Designing a small binder for a Rosistilla nickel uptake protein

The binder covers a surface of strands and loops, where exposed aromatic side chains lie among polar and charged ones. This surface belongs to the target, a nickel uptake substrate-specific transmembrane region from Rosistilla, of which the sequence below may be one domain.

Target sequence: MRNLITTLRLALCSLPLLVGCGQQQFPGEQPVFPIEGVVTVDGKPVENIQIALHPAGDLNAEKPFYPQGFTDAEGNVKVSTYADGDGAPAGDYRVTFVLKEYNLLSRSFTGPNRLSAQYADSAKTPITLSVGPDQSNDLGKLDFESN

Starting binder, a helical miniprotein: SKKERKEILKELRREFRKELDEHFSEDELREKSEEINEAFMIFDYYIKLFDKVEEEDEDELMDFFEDFLKDLAEKFGEAGKNLLKRFKEFKKKQ

Predicted complex (target, then binder):
Amino acid sequence: MRNLITTLRLALCSLPLLVGCGQQQFPGEQPVFPIEGVVTVDGKPVENIQIALHPAGDLNAEKPFYPQGFTDAEGNVKVSTYADGDGAPAGDYRVTFVLKEYNLLSRSFTGPNRLSAQYADSAKTPITLSVGPDQSNDLGKLDFESN
Amino acid sequence: SKKERKEILKELRREFRKELDEHFSEDELREKSEEINEAFMIFDYYIKLFDKVEEEDEDELMDFFEDFLKDLAEKFGEAGKNLLKRFKEFKKKQ
Repeated sequence: MRNLITTLRLALCSLPLLVGCGQQQFPGEQPVFPIEGVVTVDGKPVENIQIALHPAGDLNAEKPFYPQGFTDAEGNVKVSTYADGDGAPAGDYRVTFVLKEYNLLSRSFTGPNRLSAQYADSAKTPITLSVGPDQSNDLGKLDFESN
Repeated sequence: SKKERKEILKELRREFRKELDEHFSEDELREKSEEINEAFMIFDYYIKLFDKVEEEDEDELMDFFEDFLKDLAEKFGEAGKNLLKRFKEFKKKQ
């Protein structure tokens, strides 16, 4: 018990730099860059379109990360990887889009997909984005047809 | 407060990534990628919901989110259990 408490106190001494002393980034996180875009369905902005960025090519080069997000009520894209709205690491991505309803009781996205199935499949989606520093990482204006 | 409730969700989202890295190998994380992707999507959906709900509905939303964390505990073991424990402690202080 004393050794466990002593070990915890030594970890806390080293951890103030990691936990509470202004550290904003956990070990292993990659730099991220904001993603922009505006999405419409049948010419109108639609909230809660699910967006995911899938690295193109070899998926096992680095530790996995999961850039994803939603559109807001104006159709604006927000992508988060580690923190709200922080964007995605640099790289080339295939971008998927899905519009399903969330069910609070089943705690899942269970409705029928209101967008074409090709946009839900990372291998088939025609939409790509190259993300990098010191540039605009912009999907542009994307208009989808509803099913 | 709504601000504190939203912040705990953001903190738990960030901790979920840390917990996954601590409890699963790189290969296991890749195998679980769809489930992990959906979990982050659900985190972000709840964070959006707290911006929109009226104060009278916040407690119910906290209960729904706790049930989601129970799903994570079942699906991801210790990684989910640690999040659930912290969230329950936060709720007791409310």

None of these binders has been made or assayed; all structures and outcomes are computed. Each variant is compared with the parent sequence, meaning the best design so far. Edited residues are always the binder's, and the residues they contact are the target's.

What does D44I do to the starting binder? Asp44, in the second helix, lies against the target's Phe70.

Result: The edit is predicted to be helpful and enters the parent sequence. Ile44 touches both Phe70 and Gln68. A branched hydrocarbon probably suits the aromatic ring better than a carboxylate, which is costly to shield from water.

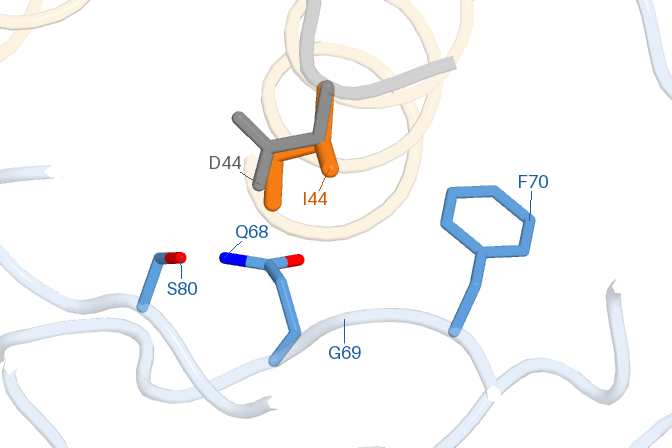
D44I beside target Gln68, Gly69, Phe70 and Ser80, with the old side chain gray, the new one orange and target residues blue. Throughout, dashed lines are the polar contacts of just the one model drawn; the text goes by what most predictions agree on, which may be fewer bonds.

How does the charge reversal D71K fare? Asp71, in the third helix, forms a salt bridge with the target's Arg107.

Result: Predicted binding is weaker, and Asp71 stays. Lys71 still touches Arg107, but the bridge is gone. Bringing like charges together is the likely cost, even though the binder's Asp67 now pairs with the arginine.

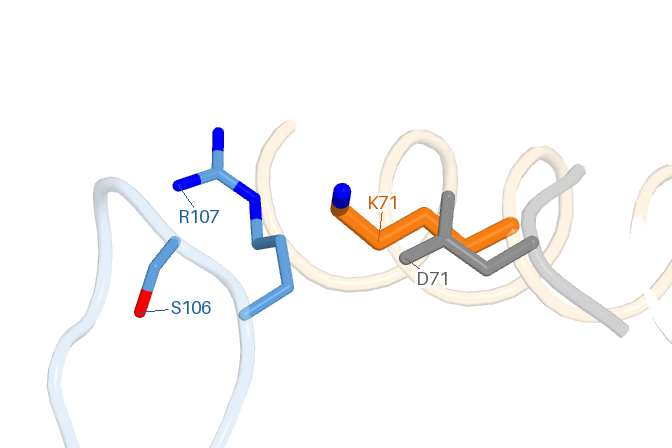
D71K beside target Ser106 and Arg107.

What follows from L29M/K52R in the second helix? Leu29 rests against the target's Lys63 and Pro64, while Lys52 pairs with Glu47.

Result: The pair is predicted to be harmless but no improvement, and is dropped. Met29 also reaches Tyr66, and Arg52 keeps the salt bridge. Both edits largely preserve the original chemistry.

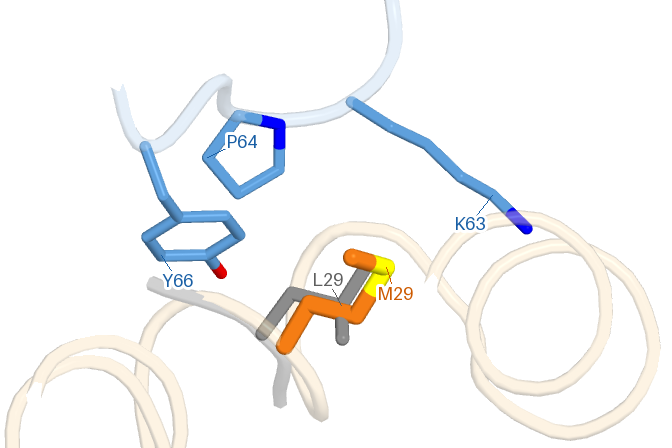
L29M beside target Lys63, Pro64 and Tyr66.

How does R17Q/M41R compare? Arg17, in the first helix, hydrogen-bonds to the backbone of the target's Pro64 and touches Phe65 and Tyr82. Met41, in the second, lies across Gln50, Gln68, Gly69, Phe70 and Phe109.

Result: This is a predicted gain, and both edits are kept. Gln17 only grazes the target. Arg41 hydrogen-bonds to Gln50 and Gln68 while staying against both phenylalanines. Its long stem and polar tip plausibly suit this mixed patch, though neither edit is tried alone.

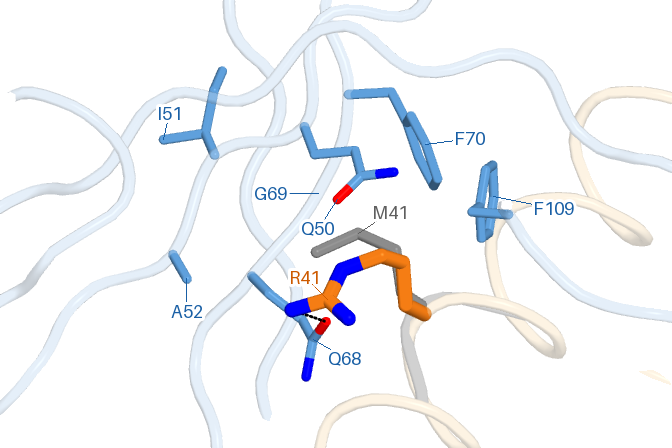
M41R among target Gln50, Ile51, Ala52, Gln68, Gly69, Phe70 and Phe109.

Does K75L matter? Lys75, in the third helix, has no lasting contact with the target.

Result: Predicted binding is essentially unchanged, and Lys75 remains. Leucine finds no partner either.

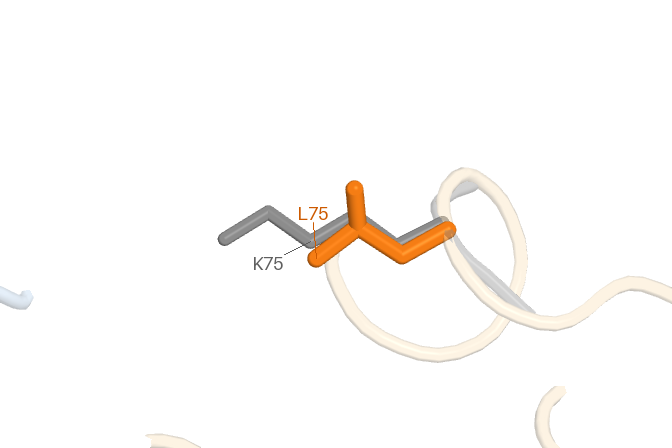
K75L, with no target residue near enough to draw.

What is the effect of R41M/I47N/F64E? Arg41 bonds to the target's Gln50 and Gln68, Ile47 makes no regular contact, and Phe64, in the third helix, touches Leu104 and Leu105.

Result: The variant is inferior by the score and is discarded. Met41 trades the arginine's hydrogen bonds for a backbone one to Gln68, Asn47 has no partner, and Glu64 retains only Leu104. A charge beside leucine may be unfavorable, but any of these edits could contribute.

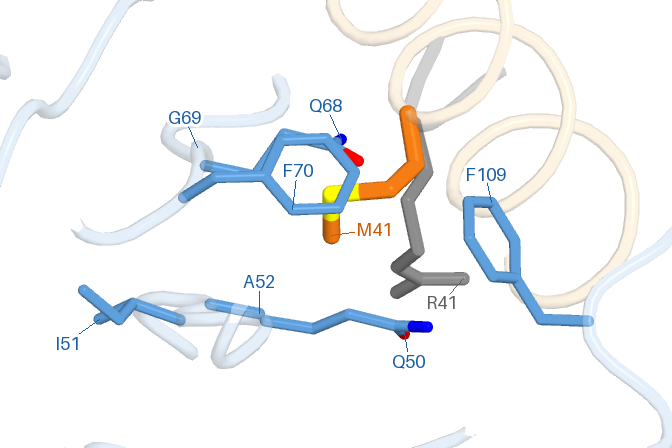
R41M among target Gln50, Ile51, Ala52, Gln68, Gly69, Phe70 and Phe109.

What about S33I/L49A/F64Y? In the second helix, Ser33 brushes the target's Tyr66 and Leu49 brushes Leu104. Phe64 meets Leu104 and Leu105.

Result: The combination is predicted to be harmful and is not kept. Ile33 settles against Tyr66, Ala49 falls out of contact, and Tyr64 touches only Leu104. The hydrophobic cover around the target's leucines may be poorer, although no single edit can be blamed.

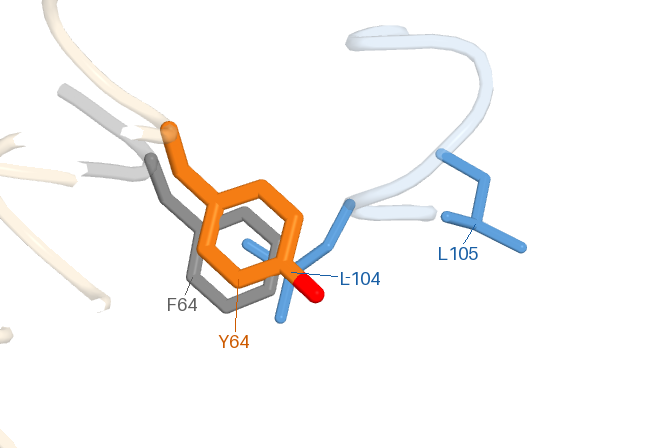
F64Y beside target Leu104 and Leu105.

Where does Q17R/R41M/I44N lead? Gln17 skims the target's Pro64, Phe65 and Tyr66, Arg41 bonds to Gln50 and Gln68, and Ile44 contacts Gln68 and Phe70.

Result: It leads to a predicted loss, so the parent sequence stands. Arg17 regains its bond to the Pro64 backbone, Met41 lacks the polar tip, and Asn44 loses Gln68. This is the starting binder with asparagine at 44, so it probably forfeits the benefits of both earlier gains.

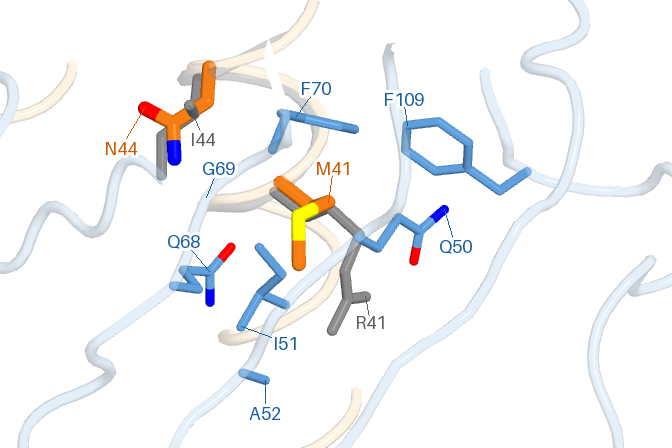
R41M/I44N among target Gln50, Ile51, Ala52, Gln68, Gly69, Phe70 and Phe109.

Does lengthening an acid with D67E make a difference? Asp67, in the third helix, sits against the target's Arg107.

Result: The edit is predicted to be neutral and is left out. Glu67 offers the same charge and touches the same arginine.

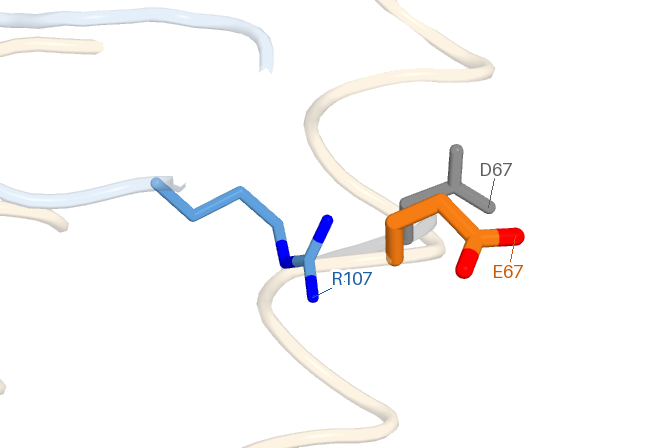
D67E beside target Arg107.

What does V53A change? Val53 lies in a binder loop without a consistent target partner.

Result: Predicted binding stays about level, and valine is retained. Ala53 is also clear of the target.

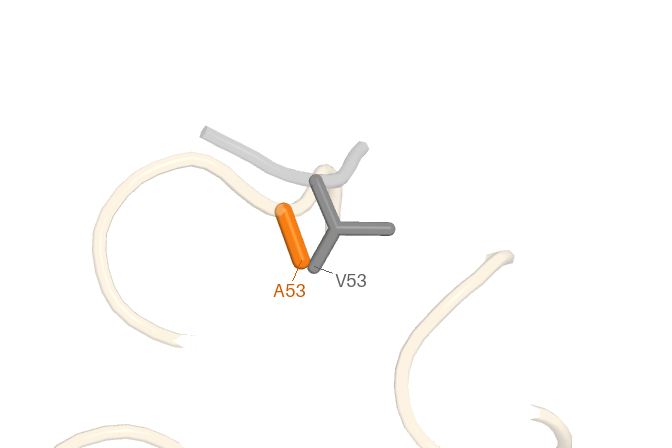
V53A, with no target residue close enough to show.

How does R13F/L29Y/F64L perform? Arg13, in the first helix, bonds to the backbone of the target's Thr81 and leans on Tyr82. Leu29 touches Pro64, and Phe64 touches Leu104 and Leu105.

Result: Predicted binding is stronger, and all three edits join the parent sequence. Phe13 lies against Tyr82 and Ala83, Tyr29 spans Lys63 and Pro64, and Leu64 keeps Leu104. The binder's Gln17 takes over the Thr81 bond, while Arg41 loses its bond to Gln50. Added nonpolar contact at 13 is a plausible but unproven cause. Leu64 also gives up Leu105, so that loss alone is unlikely to explain the earlier setbacks.

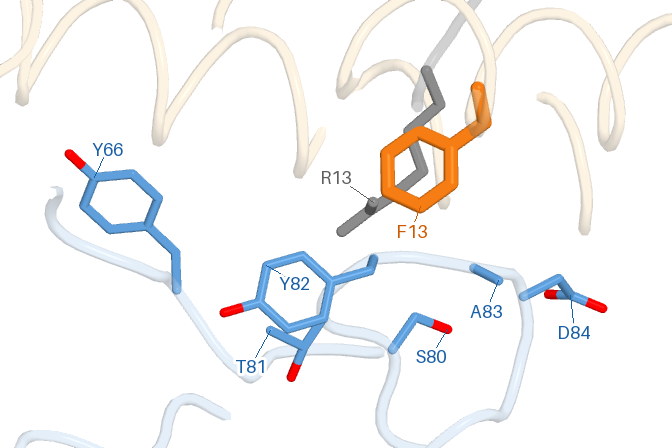
R13F among target Tyr66, Ser80, Thr81, Tyr82, Ala83 and Asp84.

What happens with R14F/I44Y/D67T? Arg14, in the first helix, forms a salt bridge with the target's Glu29 and touches Gln25 and Tyr82. Ile44 meets Gln68, Phe70 and Ser80, and Asp67 meets Arg107.

Result: The predicted loss is large, and the variant is set aside. The binder shifts on the target. Phe14 lies against Ser80, Tyr82, Ala83 and Asp84, Tyr44 touches Phe70 and bonds to Asn48, and Thr67 stays by Arg107. The Glu29 bridge disappears, as does the one from the binder's Lys10 to Asp84. Lost charge pairing or extra bulk at 44 could drive the shift.

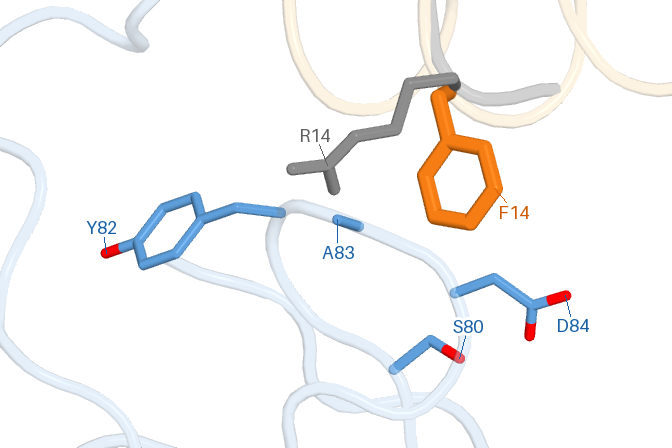
R14F near target Ser80, Tyr82, Ala83 and Asp84, with the old binder laid onto the new pose.

What does the reversion Y29L do alone? Tyr29 contacts the target's Lys63 and Pro64.

Result: It is predicted to be harmless, with no gain, so Tyr29 stays. Leu29 keeps only Pro64. The ring appears dispensable, which points to R13F, F64L or both as the source of the preceding gain.

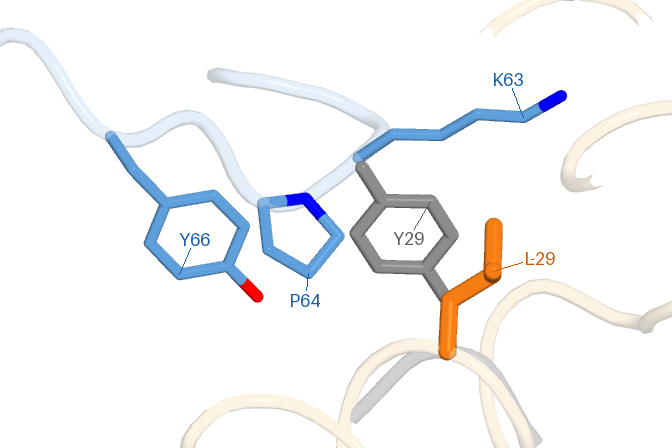
Y29L beside target Lys63, Pro64 and Tyr66.

How does F40L turn out? Phe40, in the second helix, rests on the target's Tyr66.

Result: The variant is about equal by the score and is not adopted. Leu40 maintains the contact, suggesting that Tyr66 does not require an aromatic partner.

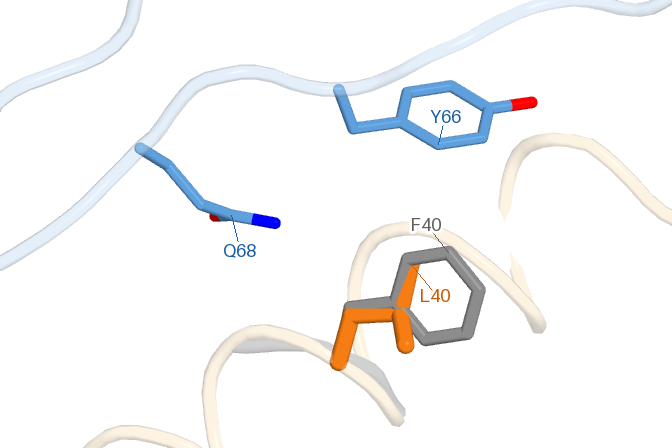
F40L beside target Tyr66 and Gln68.

What comes of Y29L/I36L? Tyr29 covers the target's Lys63 and Pro64, and Ile36, also in the second helix, touches Tyr66.

Result: Predicted binding hardly moves, and the parent sequence is retained. Both leucines keep those partners, so exact shape seems to matter little here.

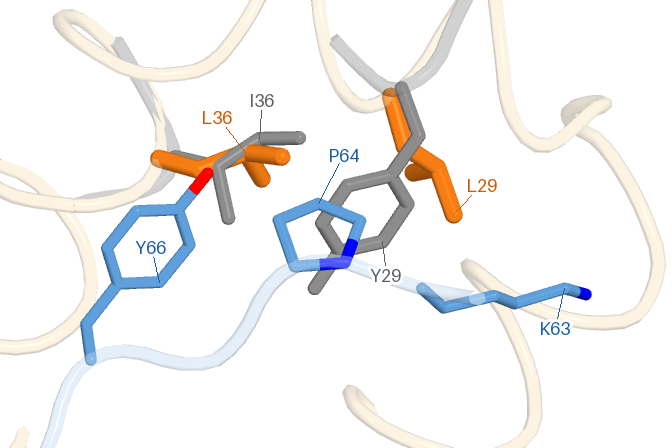
Y29L/I36L beside target Lys63, Pro64 and Tyr66.

The best design overall carries R13F/R17Q/L29Y/M41R/D44I/F64L. It is far superior to the starting binder by the score, and its interface is modelled with confidence.

Final binder: SKKERKEILKELFREFQKELDEHFSEDEYREKSEEINEAFRIFIYYIKLFDKVEEEDEDELMDLFEDFLKDLAEKFGEAGKNLLKRFKEFKKKQ

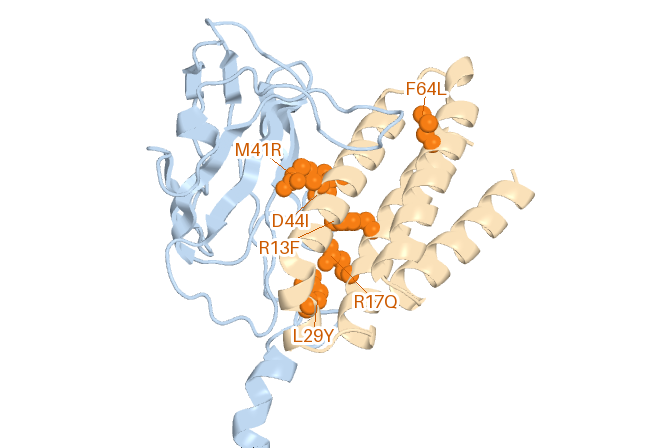
The final complex, with the target pale blue, the binder pale orange and side chains that differ from the start as orange spheres.

The predictions favor a binder whose second helix covers the target's Tyr66, Phe70, Tyr102 and Phe109. The clearest preference is for isoleucine over aspartate at binder position 44, against Phe70. Arginine at 41, bonding to the target's Gln68, is favored together with glutamine at 17. Phenylalanine at 13, by the target's Tyr82, and leucine at 64, by Leu104, also have only joint support. Binder positions 29, 36 and 40 accept the hydrophobic alternatives tried, while the binder's Ile42, Tyr45 and Tyr46 make contacts that no edit tests.

Around this center, the models favor an acid at binder position 71 for the target's Arg107, and retain basic residues at 10, 14 and 48 for Asp84, Glu29 and Glu47. They argue against a positive charge facing Arg107. Less certainly, since these edits come in groups, they disfavor asparagine or tyrosine at 44, glutamate or tyrosine at 64, and phenylalanine in place of the binder's Arg14.